# Fitting a minibinder to an NHL repeat protein

The starting design was a helical minibinder of 77 residues that laid its first two helices across the strands and loops of its target, an NHL repeat-containing protein from Rotaria. All structures and binding outcomes here came from computational prediction, not from measurement.

Target sequence: MGKGAKQGIVVAGGQEQSLTQLNKPEGVVVDQLGTVYVTDYGNHRIMRWPKGATQGSVIIGGNGYGAQSNQLSGPVGLSFDRHGNLYVTEFGNDRVQKFNIE

Starting binder: MSERLQDKAEKFLNKLLKYDGKNARKLKKIGMKLLAEKPLSKKEKEFFIKRLKKIKKYASKEEKKDIEELIEYIKNQ

Structure prediction before any mutation:
């Protein structure tokens, strides 16, 4: 943590996720509560930071890249609808996926 | 847009992505705007409507009605 604080945090098993652990983030949305959602393109996952949080959590993906429903391949686009659903598009898959984020 | 129509928009976007892969990036961008109810430009409307009409030609009777409803929503946006 000391000398390497600017380089991000390397964690065993990927449990702790700071902003410096993102890999080529592509998209960002902020909800009405101030929660930040990020497409972590290079790590094939969607991250969420509640307002004021210093550490985020993986909410979608992080299960290797691929086309299975629990996988992403280069997530790019994020969008909320009025019903609280989050839509995700990916560079590597020709689909849009809908997630109910409650 | 009603929740029913939004579900159909998602379904038809995925169908377009399956069959028109050369336009996948543009379809994703325009489709995401549509699902978020963000305004589409005139050119974006024309592009998406044209592709919806192509899949309508081979759609079931029920799907044809749903596609027509989506087209009207996009036109009247």
């Amino acid at each position: 943590m000391g000398k390497g604080a600017k380089q991000g945090i390397v964690v065993a098993g990927g449990q702790e996720q700071s902003l410096t652990q993102l890999n080529k983030p592509e998209g960002v949305v902020v909800d009405q509560l101030g929660t930040v959602y990020v497409t972590d393109y290079g790590n094939h996952r969607i991250m969420r930071w509640p307002k004021g949080a210093t550490q985020g959590s993986v909410i979608i993906g992080g299960n290797g890249y691929g086309a299975q429903s629990n996988q992403l391949s280069g997530p790019v686009g994020l969008s909320f609808d009025r019903h609280g659903n989050l839509y995700v598009t990916e560079f590597g898959n020709d689909r849009v996926q809908k997630f109910n984020i409650e | 847009m009603s929740e029913r129509l939004q579900d159909k928009a998602e379904k038809f976007l995925n169908k377009l992505l399956k069959y028109d892969g050369k336009n996948a990036r543009k379809l994703k961008k325009i489709g995401m705007k549509l699902l978020a109810e963000k305004p589409l430009s005139k050119k974006e409307k024309e592009f998406f409507i044209k592709r919806l009409k192509k899949i309508k030609k081979y759609a079931s009777k029920e799907e044809k009605k749903d596609i027509e409803e989506l087209i009207e929503y996009i036109k009247n946006q």

The binder's first helix ran from the target's His83 past Tyr87 and Lys98 to Val96 and Arg95. Its second helix covered the target's Asp94, Thr89 and Ser79, and the following loop reached Arg82. Each trial changed the best binder so far, called the parent, and was compared with it.

## Trial 1

Three binder changes came together: leucine 13 to isoleucine, leucine 17 to lysine and alanine 24 to leucine. The original residues touched the target's Val96, Asp94 and Arg95, and Asp94, respectively. Predicted affinity fell sharply, and the parent stayed. No reliable pose emerged, so the blame could not be assigned.

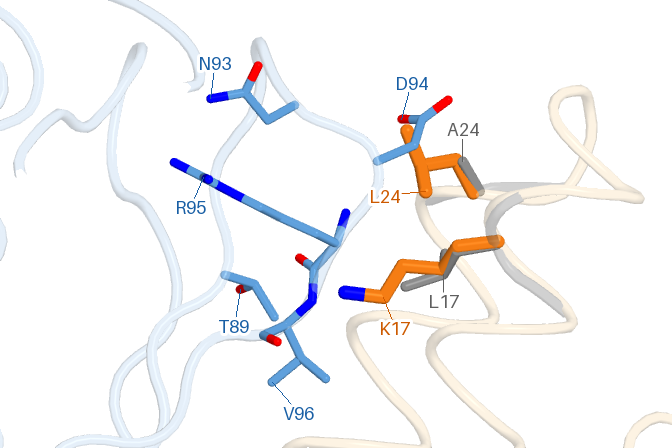
Leucine 17 to lysine and alanine 24 to leucine, overlaid on the parent's pose near Asp94 and Arg95, with old side chains gray, new ones orange and target residues blue. These views use one predicted model apiece and draw its polar contacts as dashes; only those that persist from model to model count as bonds in the text.

## Trial 2

The change was lysine 28 to methionine. The lysine lay against the target's Thr89, formed a salt bridge with Asp94 and hydrogen-bonded to the backbone of Glu90 and Asn93. Predicted affinity was lower, and the change was dropped. Methionine touched Thr89, Phe91 and Asp94, but nonpolar contact apparently could not replace the bonds of a charged amino group.

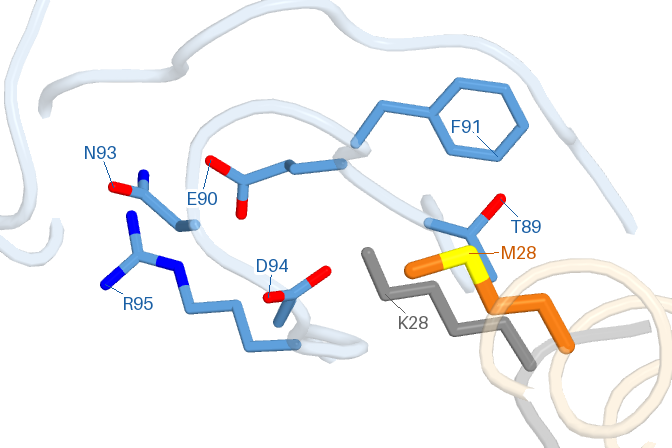
Lysine 28 to methionine, beside the target's Glu90, Asn93 and Asp94.

## Trial 3

Next came asparagine 14 to valine, at a first-helix position hydrogen-bonded to the backbone of the target's Val96. This was predicted to weaken binding greatly and was discarded. The pose was uncertain, but valine's side chain cannot form hydrogen bonds, a likely cause.

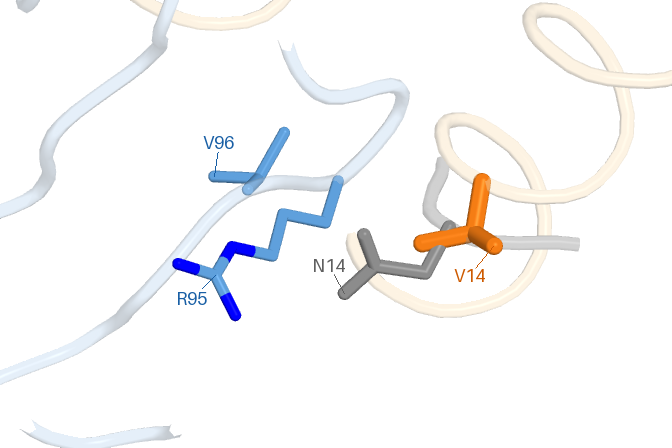
Asparagine 14 to valine, near the target's Arg95 and Val96.

## Trial 4

This trial took glutamate 10 to arginine, where the first helix rested on the target's Tyr87 and Lys98. Predicted affinity fell, so the parent remained. Arginine kept both contacts, reached Val96 and hydrogen-bonded to its backbone. A positive charge beside Lys98 may have outweighed those additions.

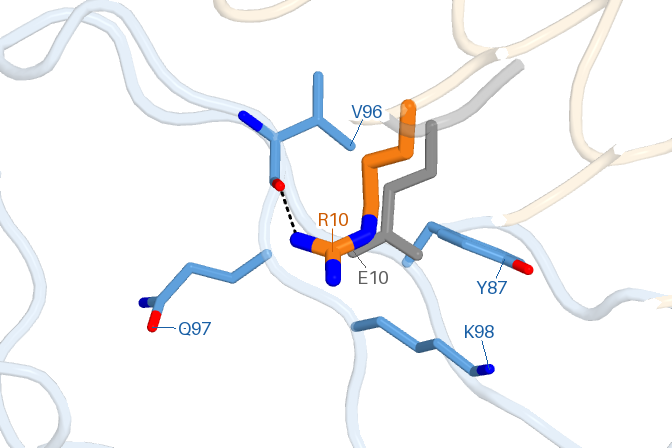
Arginine in place of glutamate 10, with the target's Tyr87, Val96 and Lys98.

## Trial 5

The same position went from glutamate 10 to leucine, again replacing the side chain on the target's Tyr87 and Lys98. Predicted affinity rose, and this design became the parent. Leucine added contact with Val96, while the binder's Glu3 gained a hydrogen bond to Asn85 and a salt bridge to Lys98. Since arginine had also reached Val96, the advantage probably lay in placing an uncharged hydrocarbon against the ring of Tyr87 and its neighbors.

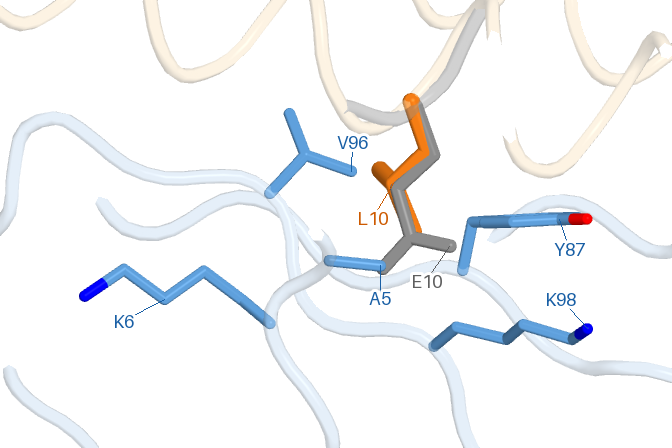
Glutamate 10 to leucine, with the old binder overlaid on the new pose near the target's Tyr87, Val96 and Lys98.

## Trial 6

Leucine 17 to aspartate was paired with methionine 32 to isoleucine. The leucine touched the target's Asp94 and Arg95; the methionine, in the second helix, covered Leu78, Ser79, Tyr87 and Thr89. Predicted affinity was far lower, and neither change survived. Without a dependable pose, repulsion from Asp94 and a poor isoleucine fit both remained possible.

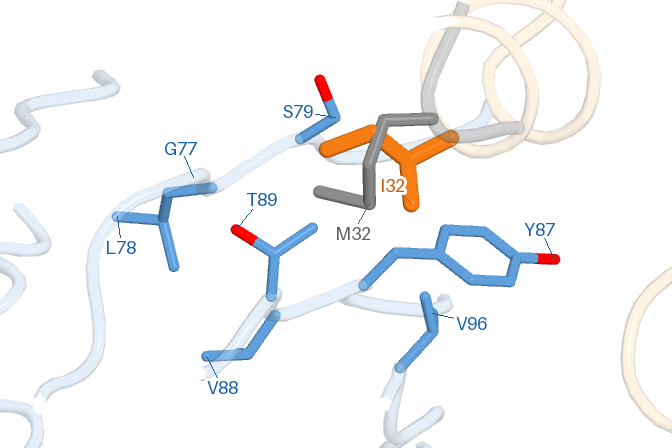
Methionine 32 to isoleucine, facing the target's Leu78, Ser79, Tyr87 and Thr89.

## Trial 7

Leucine 35 to phenylalanine accompanied glutamate 37 to phenylalanine. The leucine met the target's Tyr87, and the glutamate formed a salt bridge with Arg82. The pair was predicted to destabilize the complex and was set aside. Phe35 still met Tyr87, and Phe37 lay against Asp81 and Arg82. Losing the salt bridge, along with the one from the binder's Glu3 to Lys98, may have cost more than new hydrogen bonds elsewhere returned.

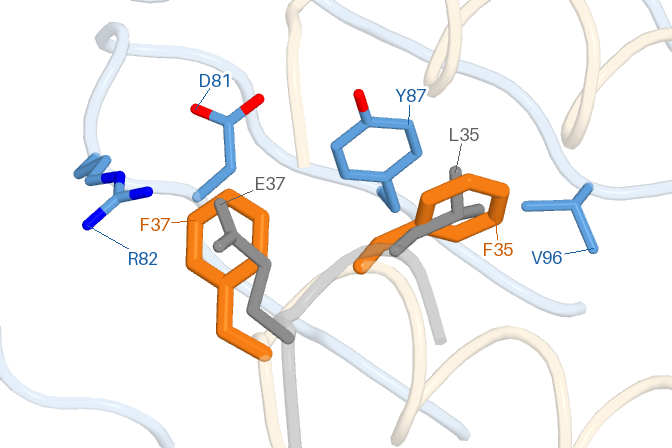
Leucine 35 and glutamate 37 each changed to phenylalanine, near the target's Asp81, Arg82 and Tyr87.

## Trial 8

The changes were leucine 10 to isoleucine and leucine 40 to isoleucine. The first sat on the target's Tyr87, Val96 and Lys98; the second, in a loop, had no consistent target contact. Predicted affinity fell steeply, leaving the parent in place. No trustworthy pose was found. Isoleucine branches next to the backbone, which might have spoiled either the interface or the binder's own fold.

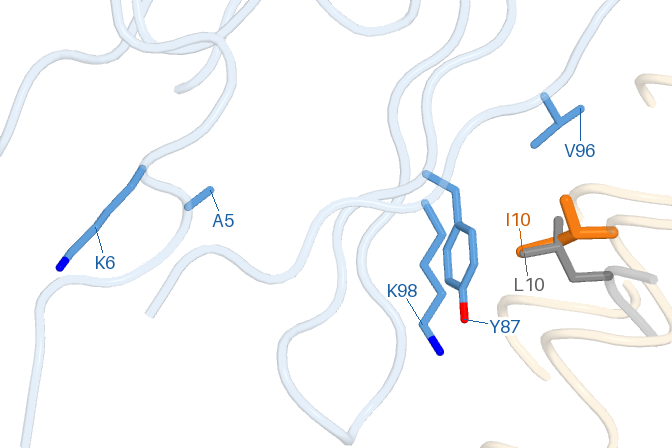
Leucine 10 to isoleucine, by the target's Tyr87, Val96 and Lys98.

## Trial 9

This trial combined tyrosine 19 to alanine, methionine 32 to leucine and tyrosine 58 to glutamate. Only the methionine consistently touched the target, at Leu78, Ser79, Tyr87 and Thr89. Together they were predicted to strengthen binding, and all three were carried forward. Leu32 met Gly77, Ser79, Tyr87 and Thr89, while Ala19 and Glu58 stayed clear of the interface. Leucine may have filled the site with less flexibility, though the other changes could have helped indirectly.

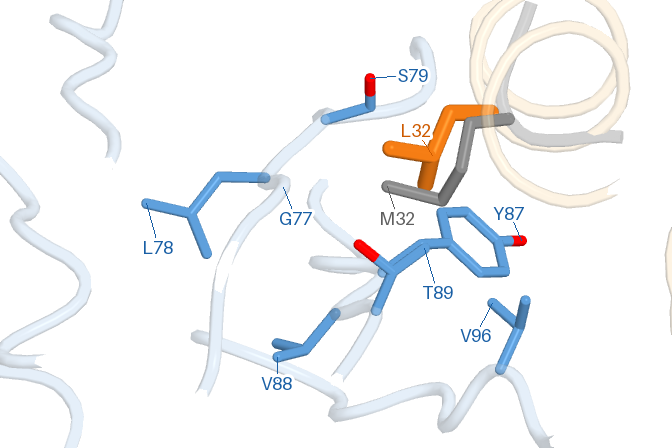
Methionine 32 to leucine, over the target's Gly77, Ser79, Tyr87 and Thr89.

## Trial 10

Leucine 13 to threonine came with alanine 36 to glycine. The leucine leaned on the target's Val96, and the alanine grazed Ser79, Phe80 and Asp81. Predicted affinity was higher, making this the new parent. Both replacements only brushed the target, but the binder's Met1 and Glu3 gained backbone hydrogen bonds to His83, and Ala24 gained contact with Asp94. Smaller residues perhaps let the helices settle differently; the local contacts offered no clear explanation.

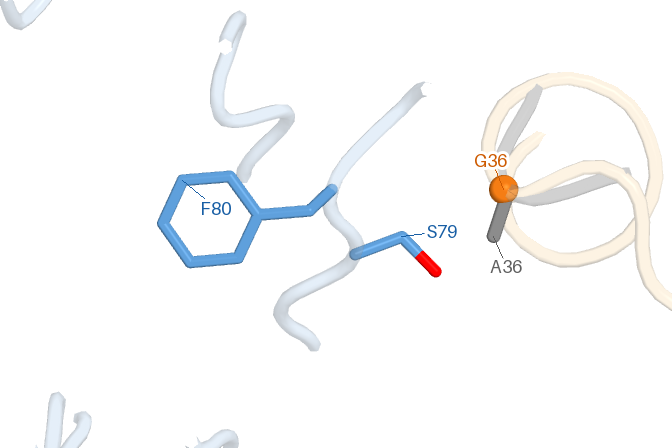
Alanine 36 to glycine, with the old binder overlaid on the new pose beside the target's Ser79 and Phe80.

## Trial 11

The change was leucine 32 to tryptophan. Leucine now covered the target's Gly77, Leu78, Ser79, Tyr87 and Thr89, with a backbone hydrogen bond to Ser79. Predicted affinity fell substantially, and leucine stayed. Tryptophan added a hydrogen bond to the Leu78 backbone but lost Tyr87, and the binder's Glu37 lost its bond to the Arg82 backbone. The large ring probably fitted poorly.

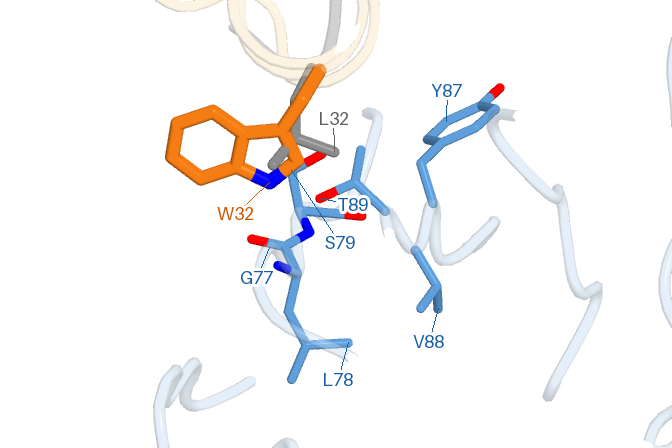
Leucine 32 to tryptophan, among the target's Leu78, Ser79, Tyr87 and Thr89.

## Trial 12

Here the changes were serine 2 to valine, alanine 24 to arginine and leucine 32 to threonine. Serine grazed the target's His83, alanine touched Asp94, and leucine spanned the patch from Gly77 to Thr89. The set was predicted to weaken binding severely and was rejected. Arg24 gained a salt bridge to Asp94, but Thr32 kept only Thr89 and the backbone bond to Ser79. An underfilled patch was a plausible cause.

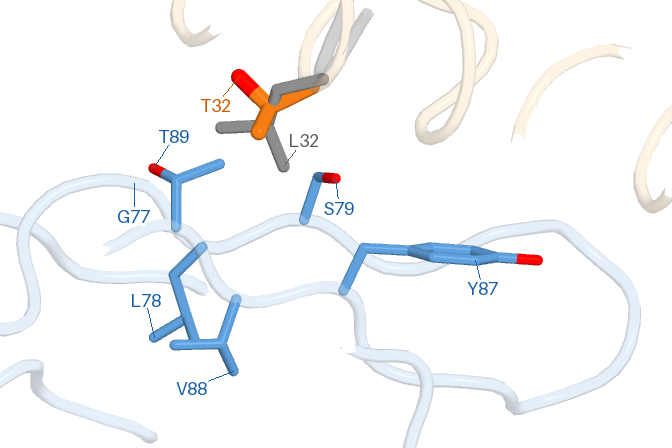
Leucine 32 to threonine, opposite the target's Ser79, Tyr87 and Thr89.

## Trial 13

Methionine 1 to glutamine joined asparagine 14 to valine. The methionine's backbone hydrogen-bonded to the target's His83, and the asparagine to the backbone of Val96. Predicted affinity was much lower, so the parent stood. The binder could not be placed reliably, echoing the result for Val14 alone.

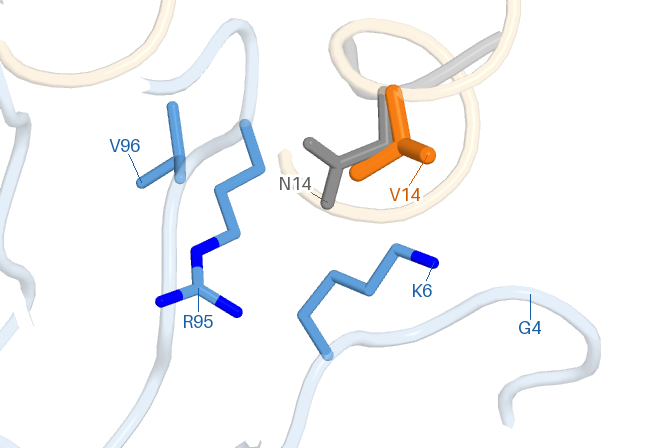
Asparagine 14 to valine, overlaid on the parent's pose near the target's Arg95 and Val96.

## Trial 14

This trial took lysine 28 to proline, at the residue bonded to the target's Glu90, Asn93 and Asp94. It was predicted to destabilize the complex greatly and was not kept. Proline touched only Thr89, and the binder's Met1 and Glu3 lost their bonds to His83. Beyond removing the charge, proline probably distorted the second helix.

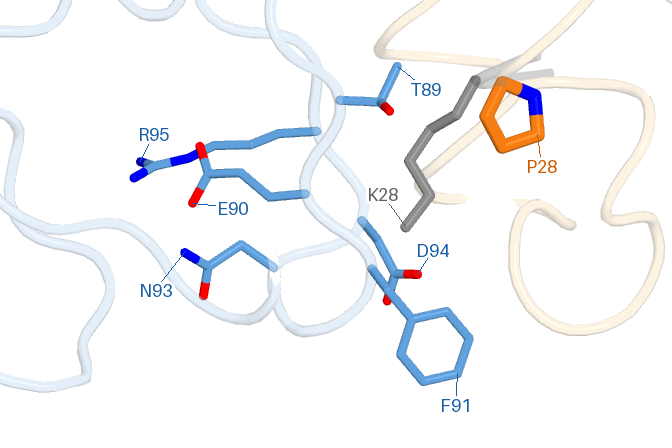
Lysine 28 to proline, near the target's Thr89, Glu90, Asn93 and Asp94.

## Trial 15

Leucine 10 to phenylalanine was combined with lysine 28 to alanine. The leucine covered the target's Tyr87, Val96 and Lys98; the lysine bonded to Glu90, Asn93 and Asp94. Predicted affinity fell a long way, and both changes were dropped. Phe10 kept leucine's contacts and added Gln97, whereas Ala28 retained only Thr89. The missing lysine bonds likely contributed.

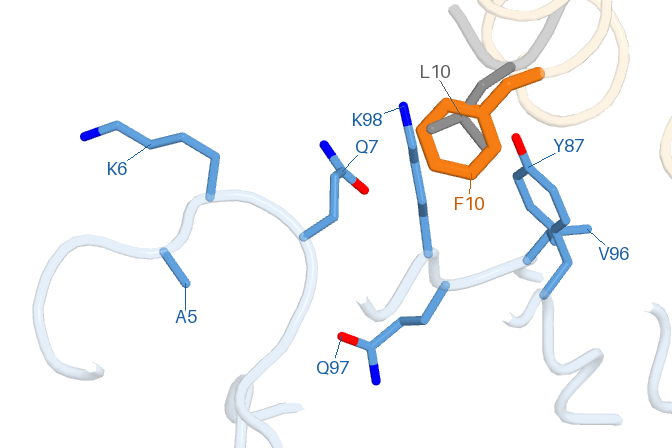
Leucine 10 to phenylalanine, against the target's Tyr87, Val96, Gln97 and Lys98.

## Trial 16

Lysine 8 to glutamate came with leucine 17 to asparagine. The lysine had no regular target partner, while the leucine lay on Asp94 and Arg95. Predicted affinity was far below the parent's, and the parent remained. The pose was unresolved, though losing leucine's nonpolar surface was again a suspect.

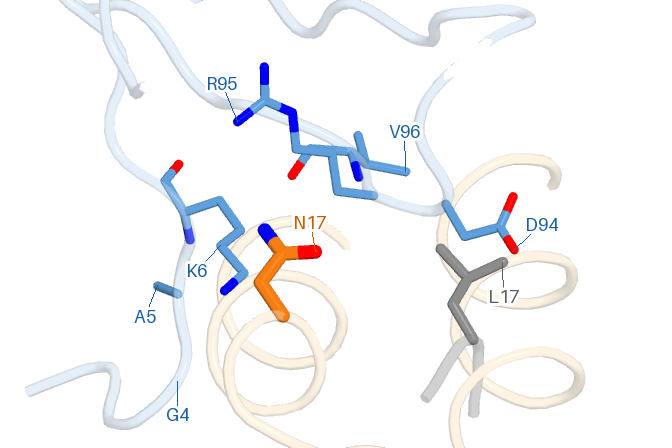
Leucine 17 to asparagine, overlaid on the parent's pose by the target's Asp94, Arg95 and Val96.

## Trial 17

The pair was serine 2 to aspartate and lysine 28 to alanine. Serine skimmed the target's His83, and lysine bonded to Glu90, Asn93 and Asp94. Predicted affinity fell, and the pair was discarded. Asp2 only grazed Arg82 and His83; Ala28 again kept just Thr89. The fall was smaller than in trial 15, suggesting that Phe10 had added harm there or that Asp2 compensated here.

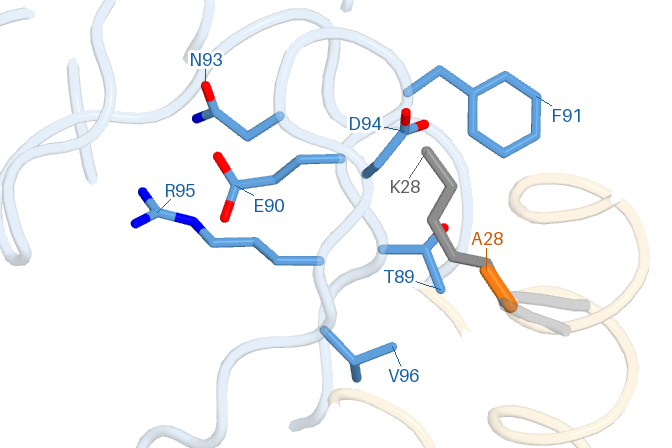
Lysine 28 to alanine, with the target's Thr89, Glu90, Asn93 and Asp94.

## Trial 18

The changes were serine 2 to proline, leucine 10 to valine and leucine 17 to valine. Serine brushed the target's His83, Leu10 met Tyr87, Val96 and Lys98, and Leu17 met Asp94 and Arg95. They were predicted to weaken binding considerably, and none was kept. Val10 reached only Tyr87 and Val17 only Asp94, while contact with His83 receded. The valines were probably too short.

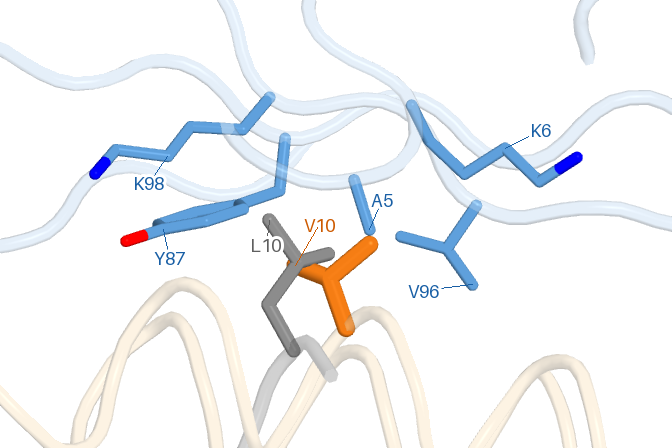
Leucine 10 to valine, near the target's Tyr87, Val96 and Lys98.

## Trial 19

Asparagine 14 to tyrosine accompanied glycine 21 to asparagine. Asn14 bonded to the backbone of the target's Val96, and the loop glycine grazed Asp94. Predicted affinity fell sharply, so the parent was retained. No credible pose resulted. Tyrosine may have been too long to make asparagine's bond, or the loop may have needed glycine's flexibility.

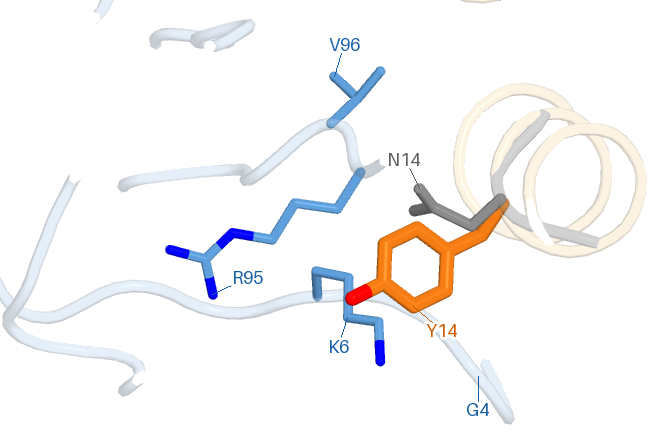
Asparagine 14 to tyrosine, overlaid on the parent's pose beside the target's Arg95 and Val96.

## The final design and what the target favored

The best design came from trial 10. It carried Leu10, Thr13, Ala19, Leu32, Gly36 and Glu58, with a confidently modelled interface and a predicted affinity far higher than at the start.

Final binder: MSERLQDKALKFTNKLLKADGKNARKLKKIGLKLLGEKPLSKKEKEFFIKRLKKIKKEASKEEKKDIEELIEYIKNQ

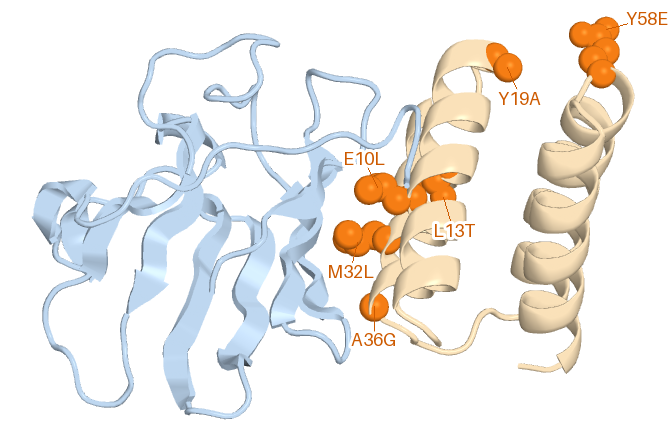
The final complex, with the target pale blue, the binder pale orange and side chains differing from the start as orange spheres.

The predictions favored medium-sized nonpolar side chains flanking the target's Tyr87: leucine at binder position 10, reaching Val96 and Lys98, and leucine at 32, spanning Ser79 and Thr89. Leucine also seemed suited to position 17, over Asp94 and Arg95, although it was never changed alone.

Around these, they favored specific polar partners. The binder's Asn14 bonded to the Val96 backbone, and its Lys28 tied together Glu90, Asn93 and Asp94; every design replacing either had lower predicted affinity. The binder's Asp7 and Glu37 paired with the target's Lys98 and Arg82, though neither was tested alone.

The predictions argued against charge at position 10, tryptophan at 32 and proline at 28, and, less directly, against swapping those three leucines for valine, isoleucine or polar residues. They favored keeping the polar anchors and matching each nonpolar patch in size and shape over simply adding contacts.